# Antibody Fv variants against a Brevibacterium META domain-containing protein

Target, a META domain-containing protein from Brevibacterium: MADPTPQVQGRWNAQDPANAFLSFGDLVPEGESRPFTNPGEGQLSGSDGCNGVGGSYRPDGDTATIRRGPSTLRACPGVDTWLRGAAKVRVDGDTLHVFNSRDEEIGTLTRAHDA

Starting Fv, numbered sequentially along each chain: VH: EVQLVESGGGLVQPGGSLRLSCAASGFTFSDFWMNWVRQAPGKGLEWVGDIGDEFLNYTTHYAESVKGRFTISRDDSKNSLYLQMNSLKTEDTAVYYCARTPLYVDGEDNEDLRKAPWGQGTTVTVSS VL: DIVMTQTPLSLSVTPGQPASISCKSSQSVLNDHGHSLLNWVLQKPGQSPQRLIYEASNRDSGVPDRFSGSGSGTDFTLKISRVEAEDVGVYYCMQTLILYTFGQGTKLEIK

The two are predicted to dock like this:
Amino acid sequence: MADPTPQVQGRWNAQDPANAFLSFGDLVPEGESRPFTNPGEGQLSGSDGCNGVGGSYRPDGDTATIRRGPSTLRACPGVDTWLRGAAKVRVDGDTLHVFNSRDEEIGTLTRAHDA
Amino acid sequence: EVQLVESGGGLVQPGGSLRLSCAASGFTFSDFWMNWVRQAPGKGLEWVGDIGDEFLNYTTHYAESVKGRFTISRDDSKNSLYLQMNSLKTEDTAVYYCARTPLYVDGEDNEDLRKAPWGQGTTVTVSS
Amino acid sequence: DIVMTQTPLSLSVTPGQPASISCKSSQSVLNDHGHSLLNWVLQKPGQSPQRLIYEASNRDSGVPDRFSGSGSGTDFTLKISRVEAEDVGVYYCMQTLILYTFGQGTKLEIK
């Protein structure tokens, strides 16, 4: 029986900057359409500590690919906005490995737990 | 249609306080950063500050001239932006506008998200 | 703060003639994606400001094509190829890379 819940689903926090995160929402059901999120994708929200890094994601097993949606375009001097480069992720327990578009690992996030 | 309507301006003495409101309609208010901008009589535009969305934990930034005296807040359930002004000075006399920060999408041009609407303004006069 | 400096501060133009306004920033307003976050804003008499140009050269919807923006990094220009009576007002350049800052404004009048 296939598990409809993607392994990446939920909130993942950065240690630095402390306010950076990714949050992977529910998949868009078949027959529905949402702005910037196709069927078979889920809504992605988050921040790199400066601008939003939202959009959509497409899961594939323990990985997901990211398609970026709307954001602001600010600069934030002194903030390491490494998460802006996120293009793909891979789940490893409570660690989310984050990769850029050149398939290089650029950082990790930690699963947020209820409570 | 997108609308921003400021209110709460008036006459106040130096050292006094005043709270401005901006009512938003015609768009999903909670998705956007919002700004306050002011214009003293006969002068140019001056940015006062902004407030981010929920995902940036409603972070705020202020121009140095108002930092510590003005507080920006928002209530997404009421589609409303606020400016609390304390310790007012005569140089705070101005028309105060609220304005929406546009959003941009790489690879797709969305005119509605890109719009940068301004309200009509509300006048604050700080005078003895 | 990024300081925006406009020249001239005042223009008086015969209808049908061109106008040009310069804006210089104290530091680059180019973001990490190669976009210059420079806007041109017009405030007509008695009205709220309205944006004309975003990202240095893109016209907003409904802005006549006689308006054009150019430049990158620190040096920017707004041109009006043929000034009309409805173009009167104060023109501001504005950067949005780091917070917002405005130029001093350029008042355009019809001579």

Nothing was measured experimentally; all structures and effects on binding were computed.

1. The first round put isoleucine in place of both heavy-chain Leu103 and Glu108, and scored far below the starting design, which remained the reference. In CDR-H3, Leu103 had rested against target Pro70, Ser71 and Thr72, whereas Glu108 had made no consistent contact. The variant could not be placed reliably. Branching nearer the backbone may have spoiled the fit at 103, but neither mutation was tested alone.

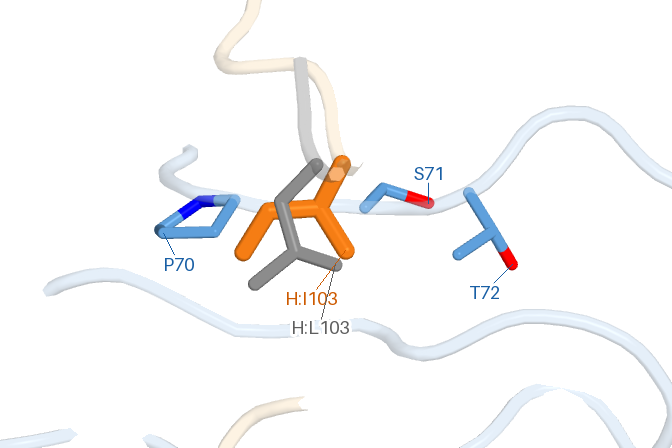
Isoleucine (orange) in place of heavy-chain Leu103 (gray), with target Pro70, Ser71 and Thr72 in blue. Here and below, any dashes link polar atoms that lie close in one sampled model; a bond that most other predictions lack is treated as absent in the text.

2. Lysine in place of heavy-chain Leu56 gave a large predicted loss. This CDR-H2 leucine had lain against target Ser47, and no dependable complex emerged with lysine. The site may have been unable to accommodate a long, charged side chain.

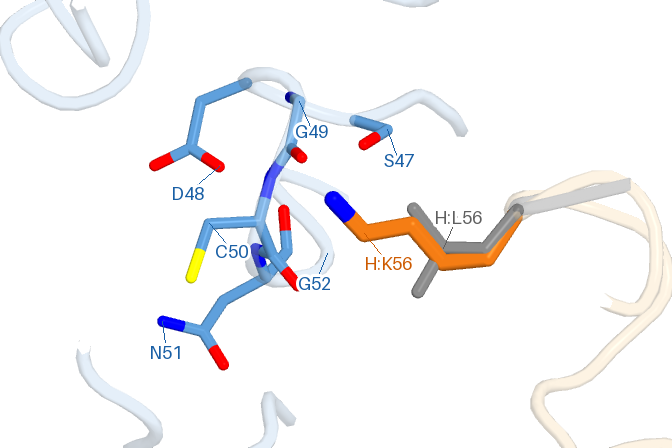
Lysine in place of heavy-chain Leu56, overlaid on the reference pose beside target Ser47 to Gly52.

3. Histidine in place of both heavy-chain Leu103 and Val105 was strongly disfavored by the calculation. Together the original residues had covered target Gly69 to Thr72, and the variant's position was uncertain. Polar rings plausibly suited the surface around target Pro70 less well than aliphatic side chains.

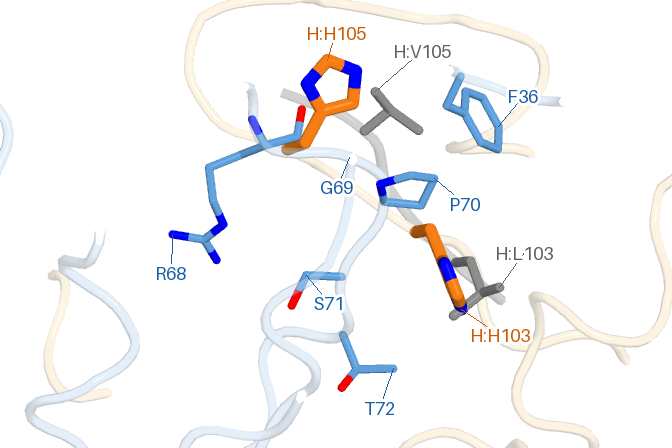
Histidine in place of heavy-chain Leu103 and Val105, with target Phe36 and Arg68 to Thr72.

4. With phenylalanine in place of light-chain Asn31 and aspartate in place of light-chain Leu37, the design came out ahead in the prediction and became the reference. In CDR-L1, Asn31 had only grazed target Leu73, whereas Phe31 lay against target Leu73, Arg74 and Arg84. Asp37 gave up most of the leucine's contact with Leu73, and heavy-chain Asp50 gained a salt bridge to target Arg74. The ring's broader packing probably outweighed the contact lost at 37.

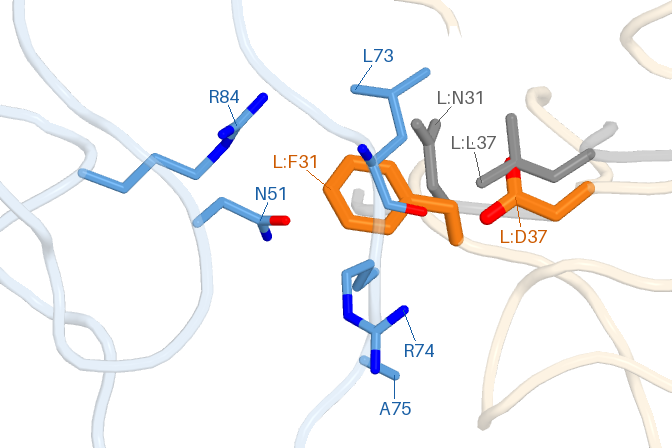
Phenylalanine and aspartate in place of light-chain Asn31 and Leu37, near target Leu73, Arg74 and Arg84.

5. Proline in place of heavy-chain Thr101, with histidine in place of heavy-chain Leu103, came out far behind. Thr101 had brushed target Thr72, and Leu103 had met Ser71 and Thr72; the new contacts could not be assigned. Proline may have distorted CDR-H3, or histidine may have fitted poorly.

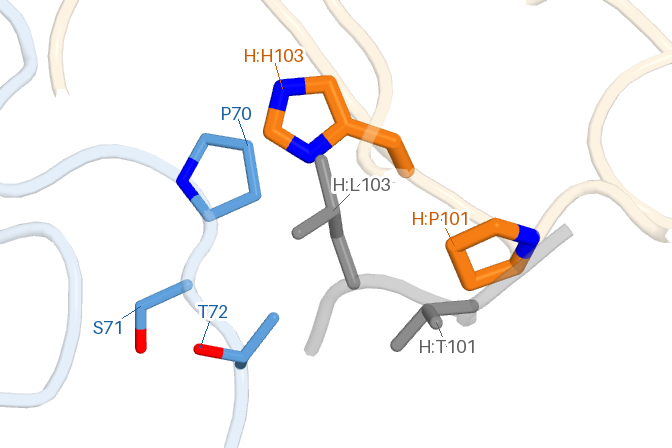
Proline and histidine in place of heavy-chain Thr101 and Leu103, overlaid on the reference pose beside target Pro70 to Thr72.

6. Threonine in place of heavy-chain Leu56 and alanine in place of light-chain Glu55 together scored far below the reference. Leu56 had been sitting against target Cys50, while Glu55, in CDR-L2, had scarcely reached target Leu73. No trustworthy arrangement was obtained. Reduced hydrophobic packing at 56 was a possible cause, though inseparable from the light-chain mutation.

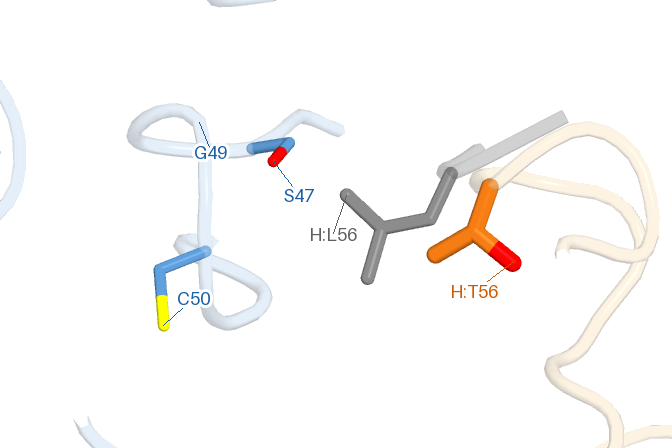
Threonine in place of heavy-chain Leu56, with target Ser47, Gly49 and Cys50.

7. Leucine in place of light-chain Asp37 brought a predicted gain and was carried forward. Marginal contact with target Leu73 became proper packing, and light-chain His35 also settled against that residue, consistent with a nonpolar surface preferring leucine to a carboxylate. The new reference differed from the start only by light-chain Phe31, which tied the gain in round 4 to the phenylalanine.

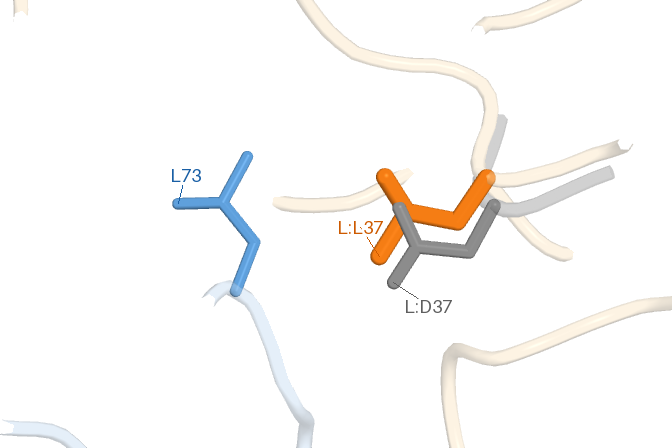
Leucine in place of light-chain Asp37, beside target Leu73.

8. Tyrosine in place of light-chain Leu97 scored about level with the reference and was not retained. Either residue, in CDR-L3, packed against target Ala75 and formed a backbone-to-backbone hydrogen bond with it. The larger ring appeared tolerated, although neighboring light-chain Ile98 lost its own contact with Ala75.

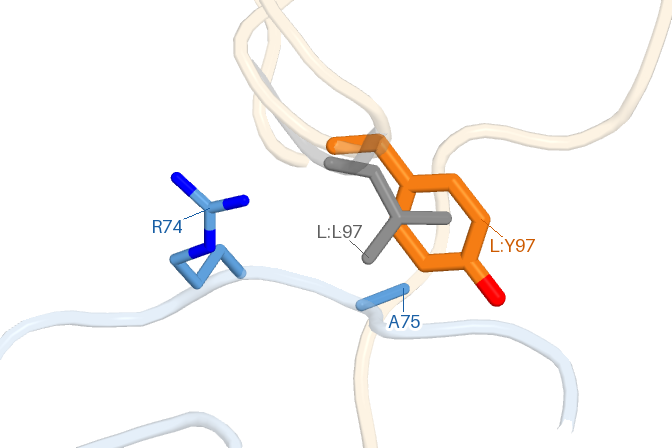
Tyrosine in place of light-chain Leu97, with target Arg74 and Ala75.

9. Arginine in place of heavy-chain Tyr104 produced a large predicted loss. Like the tyrosine, it hydrogen-bonded through its backbone to that of target Ser71 and lay against target Leu73. Light-chain His35 lost contact with Leu73, while heavy-chain Asn110 gained contact with target Phe36. These shifts did not explain the size of the loss; a flexible, charged side chain may have covered Leu73 less effectively than a ring.

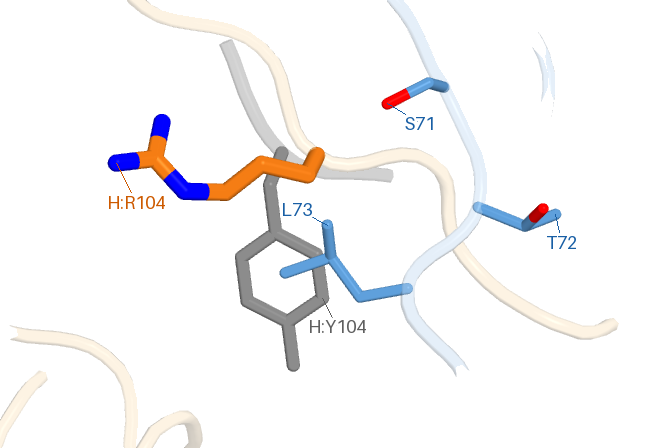
Arginine in place of heavy-chain Tyr104, with target Ser71, Thr72 and Leu73.

10. Proline in place of both heavy-chain Phe55 and Asp106 was favored by the calculation, and this variant became the reference. Pro55 kept the phenylalanine's contact with target Phe21 but not with Ser45. Asp106 had lacked a stable partner, whereas Pro106 met target Arg68, and heavy-chain Val105 now reached target Phe36. The added packing or stiffer loops may have helped, but neither proline could be credited separately.

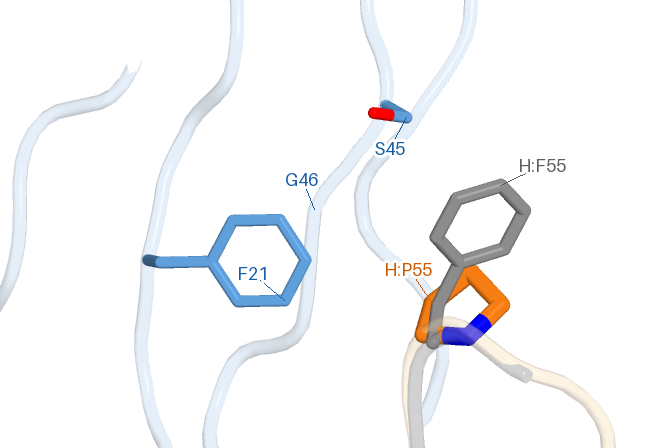
Proline in place of heavy-chain Phe55, with target Phe21, Ser45 and Gly46.

11. This round combined valine in place of heavy-chain Leu56 with asparagine in place of light-chain Leu37, and came out behind in the prediction. The shorter valine only skimmed target Ser47 and Cys50, where leucine had packed. Asn37 exchanged packing against target Leu73 for a hydrogen bond to its backbone, which apparently did not offset the nonpolar contact lost across the two sites.

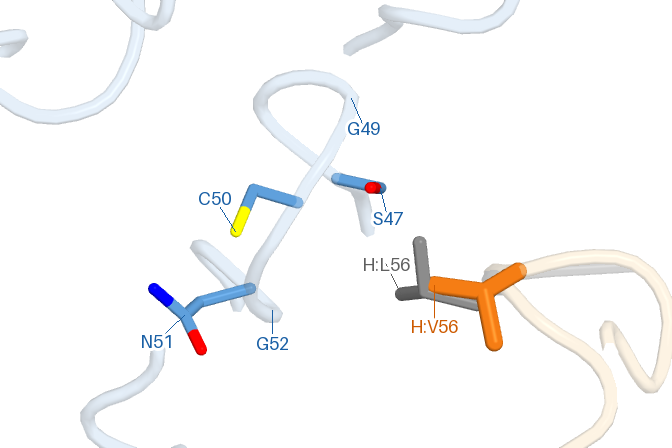
Valine in place of heavy-chain Leu56, with target Ser47 and Gly49 to Gly52.

12. Valine in place of light-chain Leu97 scored far below the reference. The backbone hydrogen bond with target Ala75 survived, but the packing against it vanished, and light-chain His35 came away from target Leu73. Given that tyrosine had been tolerated, valine was probably too short or branched too near the backbone.

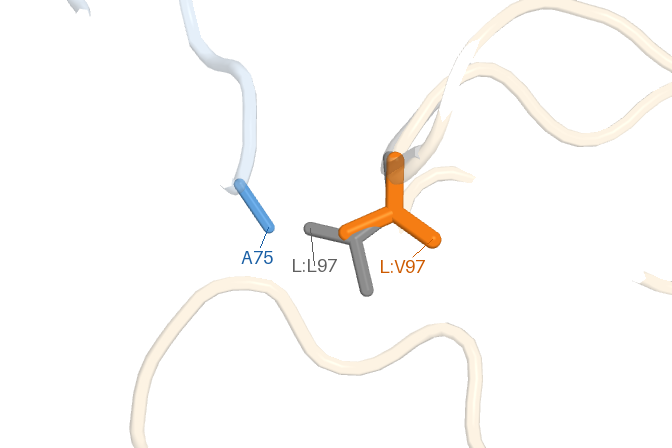
Valine in place of light-chain Leu97, beside target Ala75.

13. Arginine in place of heavy-chain Tyr104, paired with aspartate in place of light-chain Phe31, was heavily disfavored. Arg104 preserved the contacts with target Ser71 and Leu73. Asp31 hardly reached Leu73 and, despite its complementary charge, lost the ring's contacts with target Arg74 and Arg84. Light-chain His35 again left Leu73. Because Arg104 alone had caused a large predicted loss, the aspartate's share was unclear.

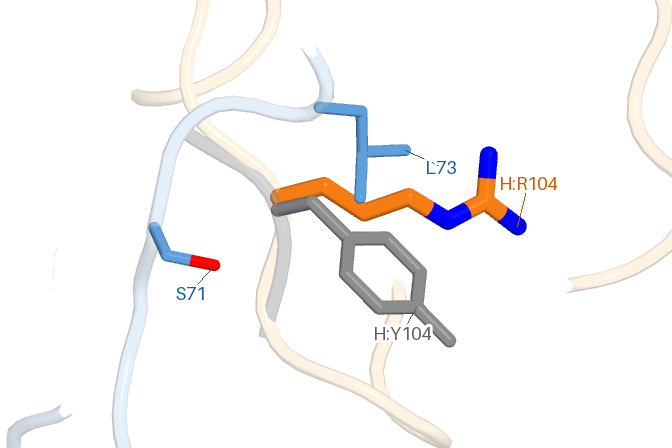
Arginine in place of heavy-chain Tyr104, with target Ser71 and Leu73.

14. With glutamine in place of heavy-chain Asn110 and isoleucine in place of light-chain Leu97, the design fell far behind in the prediction. Asn110 had made only glancing contact with target Phe36, while Leu97 had both packed against and hydrogen-bonded to target Ala75. The modelled complex was too uncertain to interpret. Isoleucine shares valine's β-branch, suggesting a similar misfit at 97, although Gln110 may have contributed.

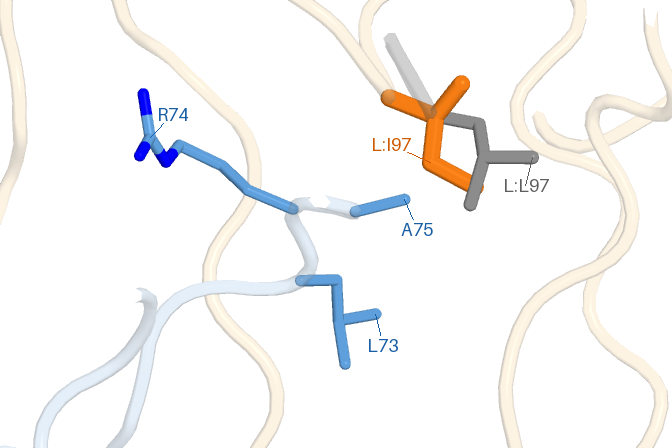
Isoleucine in place of light-chain Leu97, with target Leu73, Arg74 and Ala75.

The best design came from round 10, and differed from the start by light-chain Phe31 and heavy-chain Pro55 and Pro106. It scored far above the starting design, and its interface was predicted with confidence.

Final Fv: VH: EVQLVESGGGLVQPGGSLRLSCAASGFTFSDFWMNWVRQAPGKGLEWVGDIGDEPLNYTTHYAESVKGRFTISRDDSKNSLYLQMNSLKTEDTAVYYCARTPLYVPGEDNEDLRKAPWGQGTTVTVSS VL: DIVMTQTPLSLSVTPGQPASISCKSSQSVLFDHGHSLLNWVLQKPGQSPQRLIYEASNRDSGVPDRFSGSGSGTDFTLKISRVEAEDVGVYYCMQTLILYTFGQGTKLEIK

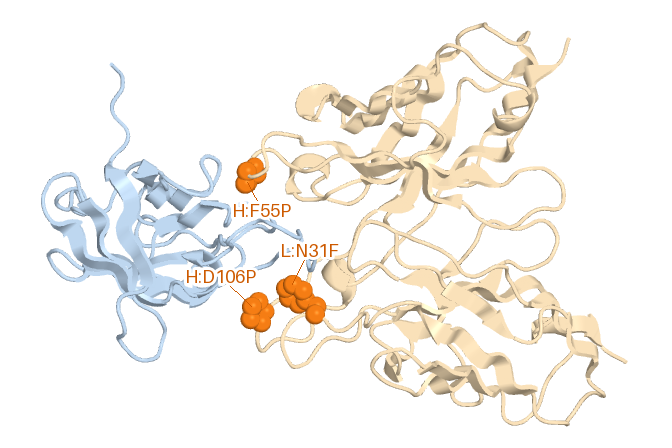
The final complex, with the target pale blue, the Fv pale orange and side chains that differ from the start as orange spheres.

Overall, the predictions favored nonpolar packing along target Pro70 to Pro77, anchored by backbone hydrogen bonds from heavy-chain Tyr104 to target Ser71 and from light-chain Leu97 to target Ala75. Around target Leu73, they favored aromatic rings at light-chain 31 and heavy-chain 104, with leucine at light-chain 37 and light-chain His35 alongside. Light-chain 97 needed a side chain that reached Ala75, as leucine and tyrosine did.

Leucine remained preferred at heavy-chain 56, against target Ser47 and Cys50, and at heavy-chain 103, against target Pro70 to Thr72, although 103 was never varied alone. Heavy-chain Pro55 and Pro106 were favored as a pair, meeting target Phe21 and Arg68. Heavy-chain Val105 and Leu113 covered target Phe36 and Pro70, heavy-chain Trp33 met target Thr72 and Arg74, and light-chain Ile98 met target Pro77, but no variant isolated their contributions.

The calculation argued against lysine at heavy-chain 56, arginine at heavy-chain 104, aspartate at light-chain 37 and valine at light-chain 97. Less directly, the paired mutations cautioned against polar or β-branched replacements for the interface leucines that were varied.